User: How does a nanobody grip a hydrophobic patch bordered by charged and polar groups? My target is the delta subunit of a bacterial 2-oxoglutarate ferredoxin oxidoreductase.

Target sequence: MAKVSILEKYCKSCGLCIDVCPKKLLEIGDKSNQKGYFTVICKDQDKCTGCALCGMVCPDVAIEVYK

Starting nanobody: QVQLVESGGGLVQAGGSLRLSCAASGFTIRGSVAHWYRQAPGKEREWVAAISPSGDRTHYADSVKGRFTISRDNAKNTVYLQMNSLKPEDTAVYYCNVIRILDDYSAEDYWGQGTQVTVSA

The two are predicted to dock like this:
């Protein structure tokens, strides 16, 4: 099964990853990191296909995808 | 042939403005994510700005936030970077990056050759 991991300390809540996920699995969560950004979460890891589009577009390099 | 060509760089005094263009040919930028990066002499390339496929989301490096604006014109197949209140620290070669998302959810990653921006004190 594929897995998407959000490296919370690097996330700056830009939302680019949300826009590109074909399964619409990503959203802004309600937990903030140390710099005050509300970080992205994955709603359902079981549906992740491992396409890695979210990681490719993230300018803060906050997303890892494992397949 | 796929190509990205940056233009609009040059020499400008501190406090001035420049507008960079990144013109795509051989593919449409519709549905892509675009970034601007820059690289100063002797430094690592750094990310500057990003824009979503629709243009609804923009994101900036802290060092340029409030001074730079990324935009896109899909009809002209072009991405822009408006740079205001330029500082000598903004001196770099600016590169356009376009991530084209295909129907099968794969992606193609394209880079331009860069345009030089020099900001004098």
């Amino acid at each position: 099964m594929a897995k998407v991991s959000i490296l919370e300390k690097y996330c700056k809540s830009c939302g680019l990853c949300i826009d590109v996920c074909p399964k619409k699995l990503l959203e802004i969560g309600d937990k903030s990191n140390q710099k005050g950004y509300f970080t992205v979460i994955c709603k359902d890891q079981d549906k992740c296909t491992g396409c890695a589009l979210c990681g490719m577009v993230c300018p803060d390099v906050a997303i890892e995808v494992y397949k | 042939q796929v190509q990205l060509v940056e233009s609009g760089g040059g020499l400008v005094q501190a406090g001035g403005s420049l507008r960079l263009s990144c013109a795509a040919s051989g593919f449409t930028i519709r549905g892509s994510v675009a970034h601007w990066y820059r690289q100063a002499p002797g430094k690592e390339r750094e990310w500057v700005a990003a824009i979503s496929p629709s243009g609804d989301r923009t994101h900036y490096a802290d060092s340029v936030k409030g001074r730079f604006t990324i935009s896109r014109d899909n009809a002209k197949n072009t991405v822009y970077l408006q740079m205001n209140s330029l500082k000598p620290e903004d001196t770099a070669v600016y590169y356009c990056n376009v991530i084209r998302i295909l129907d099968d959810y794969s992606a193609e990653d394209y880079w331009g050759q860069g345009t030089q921006v020099t900001v004098s004190a």

Reply: It has to cover the target's nonpolar L16, V20, L53, M56 and V57, all on helices, while accommodating neighbours such as K12, D19, T49 and D60. Numbering is sequential along each chain, with no antibody scheme. Every structure here is computed, and every verdict on binding is a prediction drawn from it rather than a measurement.

User: What do I51L, S52P and Y105H do to the nanobody?

Reply: In CDR2, I51 grazes target L16, and S52 grazes L16 and D19. In CDR3, Y105 rests on target P22 and L53. This mutant is a poorer predicted binder, so the starting design stays. It has no reliable placement on the target; proline may strain CDR2, but its effect cannot be separated from the others.

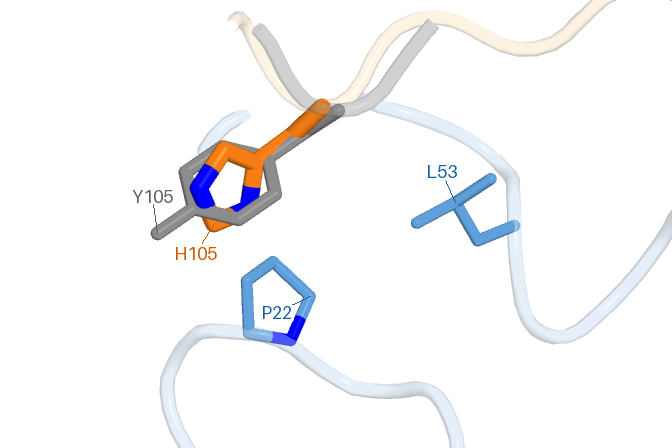
Y105H beside target P22 and L53, with the old side chain gray, the new one orange and target residues blue. Only one of the repeated predictions is pictured each time, with dashes for its possible hydrogen bonds; the text goes by what most predictions agree on, which may be fewer bonds.

User: And A107L alone?

Reply: A107, in CDR3, sits against target M56. The mutation is expected to reduce affinity sharply and is dropped. The model finds no convincing complex, perhaps because a space that suits a methyl group cannot hold leucine.

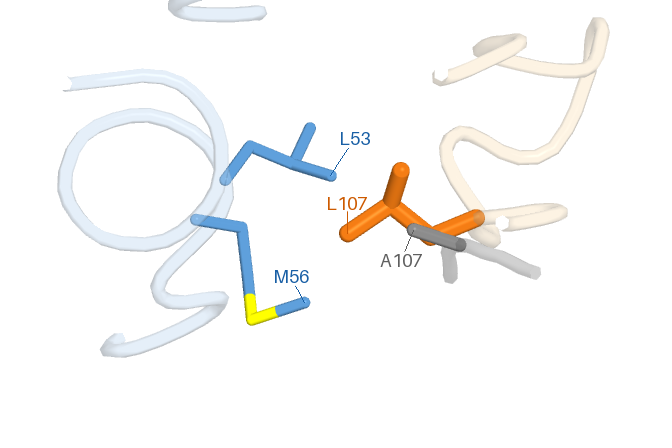
A107L with target L53 and M56.

User: What about H35F with Y105E?

Reply: H35, in CDR1, hydrogen-bonds to the backbone of target V57 and touches P59, while Y105 lies on target P22 and L53. The pair is expected to enhance affinity, giving the best design so far. F35 now presses against target V57, and E105 keeps target P22 while hydrogen-bonding to T49. Phenylalanine plausibly suits the nonpolar patch and glutamate its polar edge, though this mutant cannot divide the credit.

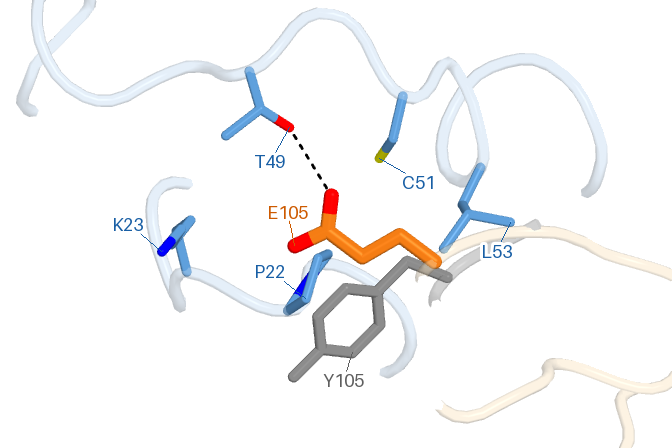
Y105E among target P22, K23, T49, C51 and L53.

User: Building on that, what do I51T and S106T do?

Reply: I51 only brushes target L16, as CDR3's S106 does target L53. Predicted affinity is essentially unchanged, and neither is kept. Both threonines remain peripheral, which may explain the tolerance. Nearby, binder D104 picks up target P22, while binder E105 leaves it to lie against T49 and C51.

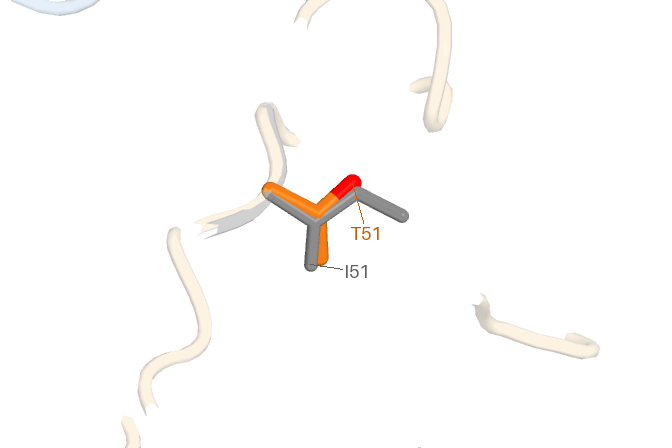
I51T, with no target residue close enough to draw.

User: How about F35I and S52T?

Reply: F35 contacts target V57, and S52 skims target L16 and D19. This is a poorer predicted binder and is set aside. The nanobody shifts, with I35 meeting target L16 and T52 meeting D19. Binder R57 loses its hydrogen bond to the backbone of target G15, and binder H59 loses target K12. The new contacts apparently do not repay those losses.

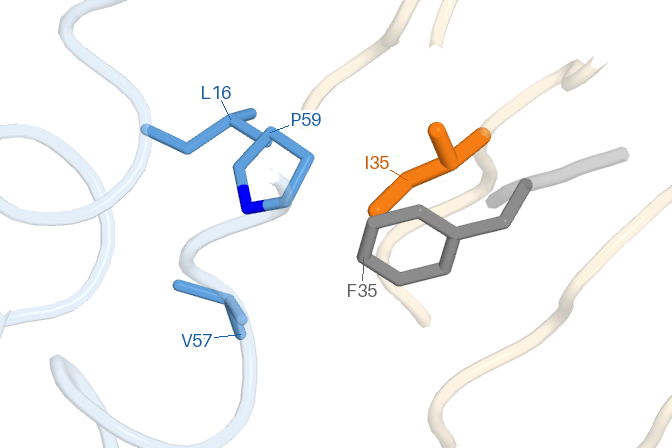
F35I with target L16, V57 and P59.

User: Suppose the mutations are F35M, I101G and E105S.

Reply: F35 touches target V57, CDR3's I101 covers target V20 and L53, and E105 engages target P22 and T49. Together the changes are expected to reduce affinity, so none stays. In a shifted pose, M35 still reaches V57, G101 hardly reaches L53, and the S105 backbone hydrogen-bonds to target K67. Binder H59 also loses its hydrogen bond to target D60. Lost nonpolar cover and rearranged polar contacts may both contribute.

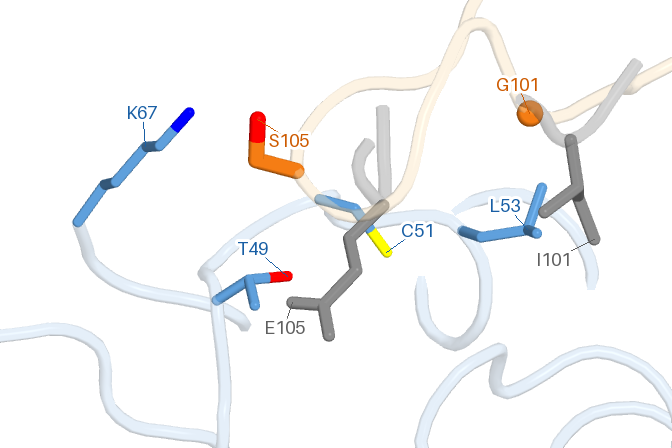
E105S and I101G with target T49, C51, L53 and K67, the old binder laid onto the new pose.

User: What happens with R57F, I99W and I101V?

Reply: R57, in CDR2, forms a salt bridge with target D19 and hydrogen-bonds to the G15 backbone. In CDR3, I99 lies on target M56 and V57, and I101 on V20 and L53. The result is a poorer predicted binder, which is not kept. F57 lies along target C14, G15 and D19 without those polar bonds, W99 retains only M56, and V101 makes just glancing contact. Binder A107 also loses M56, suggesting that CDR3 fits the patch less closely.

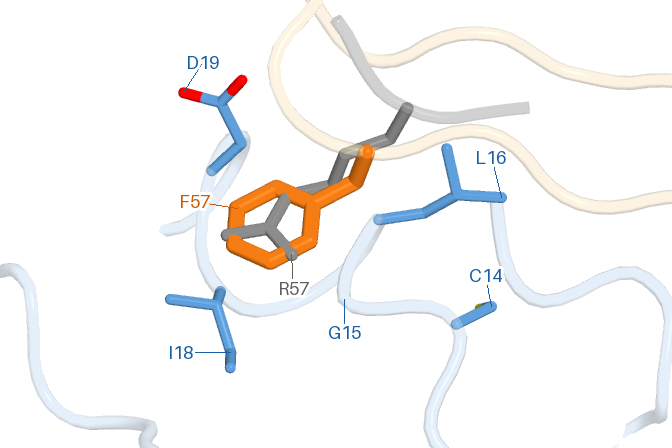
R57F with target C14, G15, L16, I18 and D19.

User: And V33W, F35I and E105F together?

Reply: V33 and F35 both meet target V57 from CDR1, while E105 touches target P22 and bonds to T49. This mutant is a far poorer predicted binder and is discarded. No dependable pose emerges. Tryptophan may crowd the interface, and phenylalanine cannot make glutamate's hydrogen bond, but neither cause is isolated.

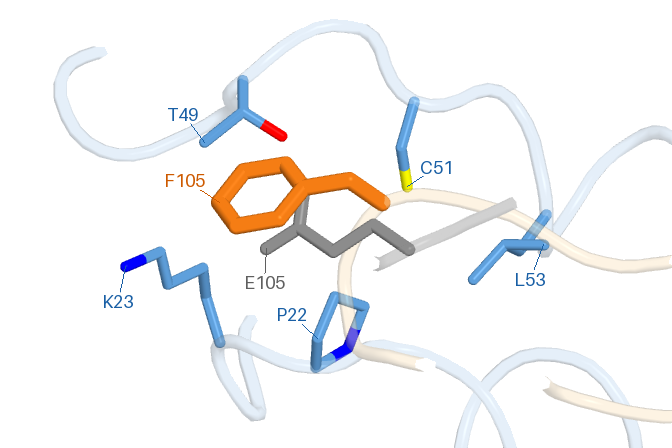
E105F with target P22, K23, T49, C51 and L53, the mutant laid onto the earlier design's pose.

User: What of A50L, S52F and I99F?

Reply: CDR2's A50 and S52 lightly touch target L16, with S52 also near D19, and I99 contacts target M56 and V57. The combination is expected to reduce affinity greatly and is left behind. Its position on the target is uncertain. Every replacement adds bulk, so crowding is a reasonable guess.

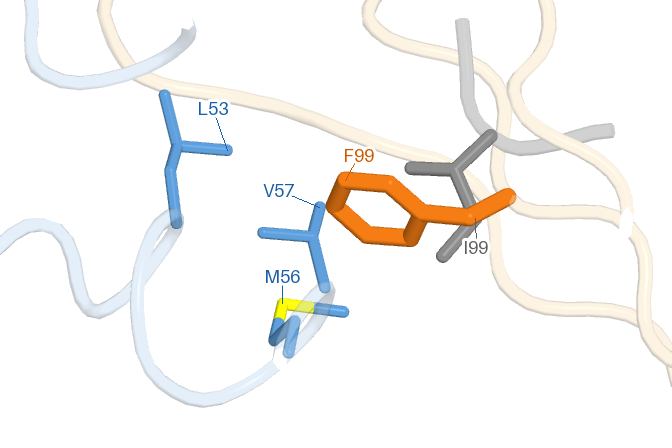
I99F with target L53, M56 and V57.

User: How does V33L fare by itself?

Reply: V33 rests against target V57. Leucine makes a poorer predicted binder, so valine stays. L33 reaches target L16 and V20 as well as V57, but binder I99 loses V57 and binder R57 loses its hydrogen bond to target G15. The longer side chain seems to gain contacts at other residues' expense.

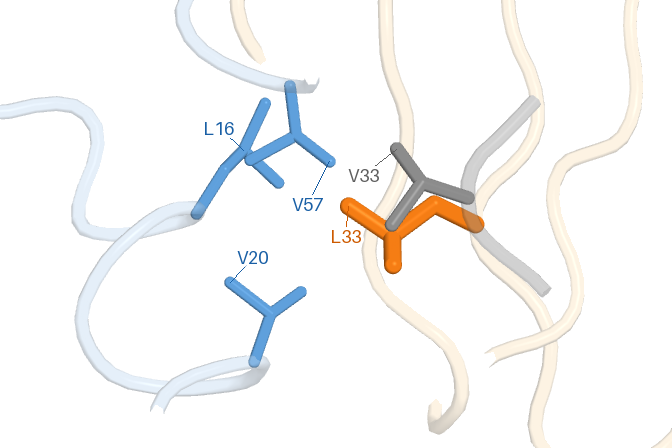
V33L with target L16, V20 and V57.

User: What does D103G do?

Reply: D103, in CDR3, has no lasting contact with the target. The mutation is expected to enhance affinity and joins the best design so far. G103 has no lasting contact either, but binder E105 settles against target T49 and C51. Direct contacts do not explain the gain; glycine's flexibility or the removal of a charge may help the loop settle.

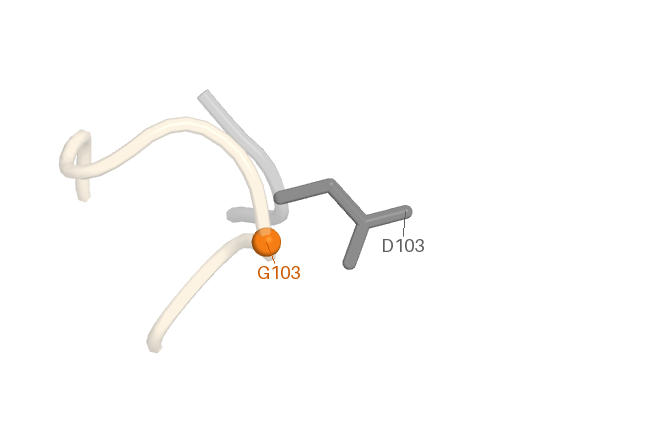
D103G, with no target residue near enough to show.

User: With that in place, what about F35W, I99F and S106N?

Reply: F35 meets target V57, I99 spans target M56 and V57, and S106 just reaches target L53. A much poorer predicted binder results, and all three are dropped. The complex cannot be modelled with any certainty. Positions 35 and 99 both face V57, so two enlarged side chains may compete for the same space.

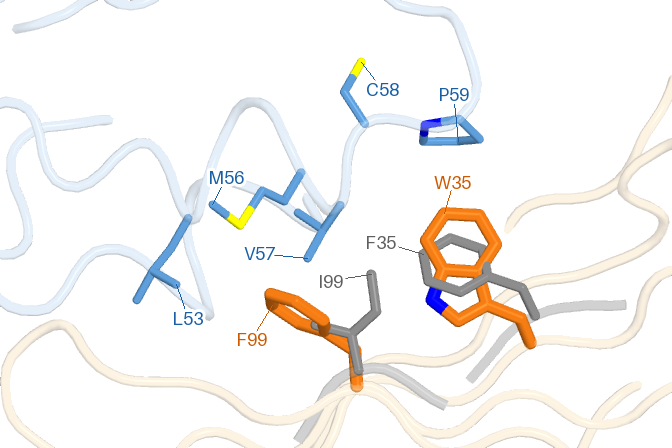
I99F and F35W with target L53, M56, V57, C58 and P59.

User: And E105Y on its own?

Reply: E105 touches target P22, T49 and C51 and hydrogen-bonds to T49. Restoring tyrosine is expected to reduce affinity, so glutamate remains. Y105 keeps P22 and C51 but loses T49. This isolated comparison favors glutamate, probably because its carboxylate can accept that hydrogen bond.

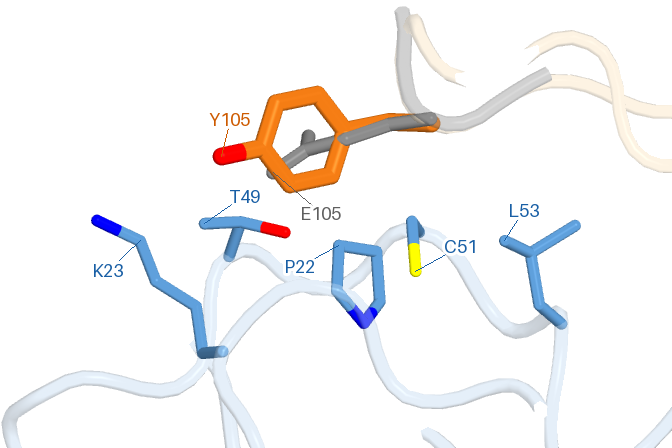
E105Y with target P22, K23, T49, C51 and L53.

User: What comes of S52N, R57I and D109M?

Reply: S52 grazes target L16 and D19, while R57 lies on target G15 and forms its salt bridge with D19. D109, in CDR3, makes no consistent contact. This mutant is a better predicted binder and becomes the best design so far. N52 hydrogen-bonds to target D19, I57 rests on L16 and D19, and M109 brushes M56. Asparagine may take over as the polar partner of D19 while isoleucine covers nonpolar L16, although the three effects are not separated here.

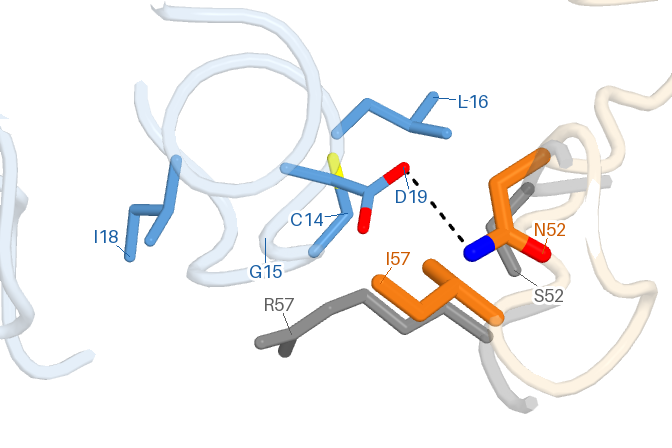
R57I and S52N with target C14, G15, L16, I18 and D19.

User: What if I57R then puts the arginine back?

Reply: I57 sits against target L16 and D19. The reversal is expected to reduce affinity, so isoleucine stays. R57 regains the salt bridge with target D19 and the hydrogen bond to the G15 backbone, but gives up L16. With binder N52 available to partner D19, covering L16 may be worth more than those polar bonds, which carry a cost in shedding water.

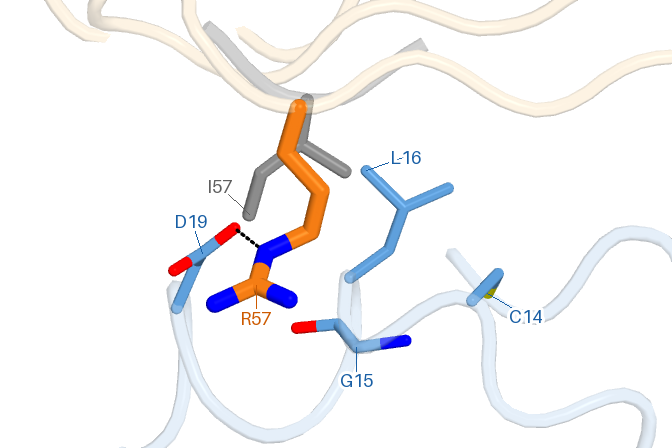
I57R with target C14, G15, L16 and D19.

User: How do A50K, N52D and A107I fare?

Reply: A50 skims target L16, N52 hydrogen-bonds to target D19, and A107 contacts target M56. These mutations are expected to reduce affinity steeply, and none is kept. No trustworthy pose is found. Aspartate could repel D19, and the larger residues at 50 and 107 could crowd the interface, but any of them might be responsible.

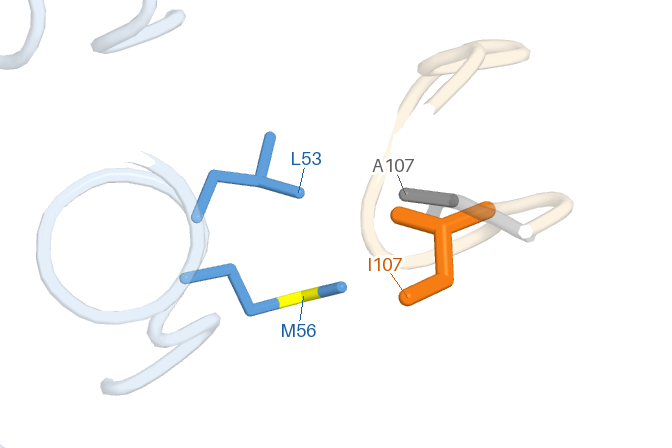
A107I with target L53 and M56, the mutant laid onto the earlier design's pose.

User: What does I51Y do?

Reply: I51 makes only faint contact with target L16. Tyrosine gives a far poorer predicted binder and is rejected. Y51 is just as marginal to the interface, yet binder I57 slips from target L16 and D19 onto G15, and binder H59 loses target P59. The effect seems indirect: a large ring may distort CDR2 where the smaller threonine does not.

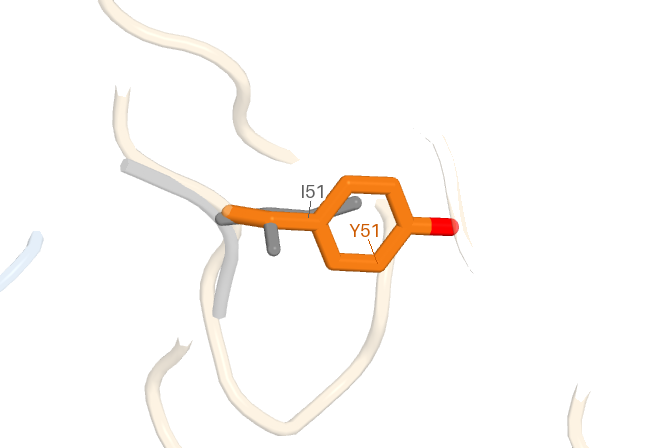
I51Y, with no target residue close enough to show.

User: Which design is best overall, and what does this target want from a binder?

Reply: The best carries H35F, S52N, R57I, D103G, Y105E and D109M. It is a far better predicted binder than the starting nanobody, with moderate confidence in its modelled interface.

Final nanobody: QVQLVESGGGLVQAGGSLRLSCAASGFTIRGSVAFWYRQAPGKEREWVAAINPSGDITHYADSVKGRFTISRDNAKNTVYLQMNSLKPEDTAVYYCNVIRILGDESAEMYWGQGTQVTVSA

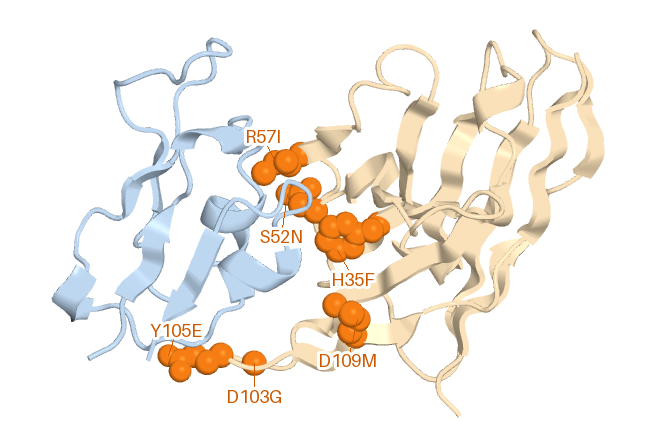
The whole final complex, with the target pale blue, the binder pale orange and the side chains that differ from the start as orange spheres.

The predictions favor a closely fitted nonpolar centre: binder V33 and F35 on target V57, I99 on M56 and V57, I101 on V20, a small A107 on M56, and I57 on L16. Around it they favor matched polar partners, with binder E105 bonding to target T49 and N52 to D19, although N52, like F35 and M109, is never tested alone. Glycine is preferred to aspartate at 103, away from direct contact. Binder W47 on target P59, H59 bonding to D60, and D62 pairing with K12 complete the interface, but no mutation tests them.

The main thing to avoid is extra bulk at binder positions 33, 51 and 107, where single enlargements each lower predicted affinity. Aromatics at 99, larger residues at 50, smaller ones at 101 and an acid at 52 also look unfavorable, though only as parts of combined mutants.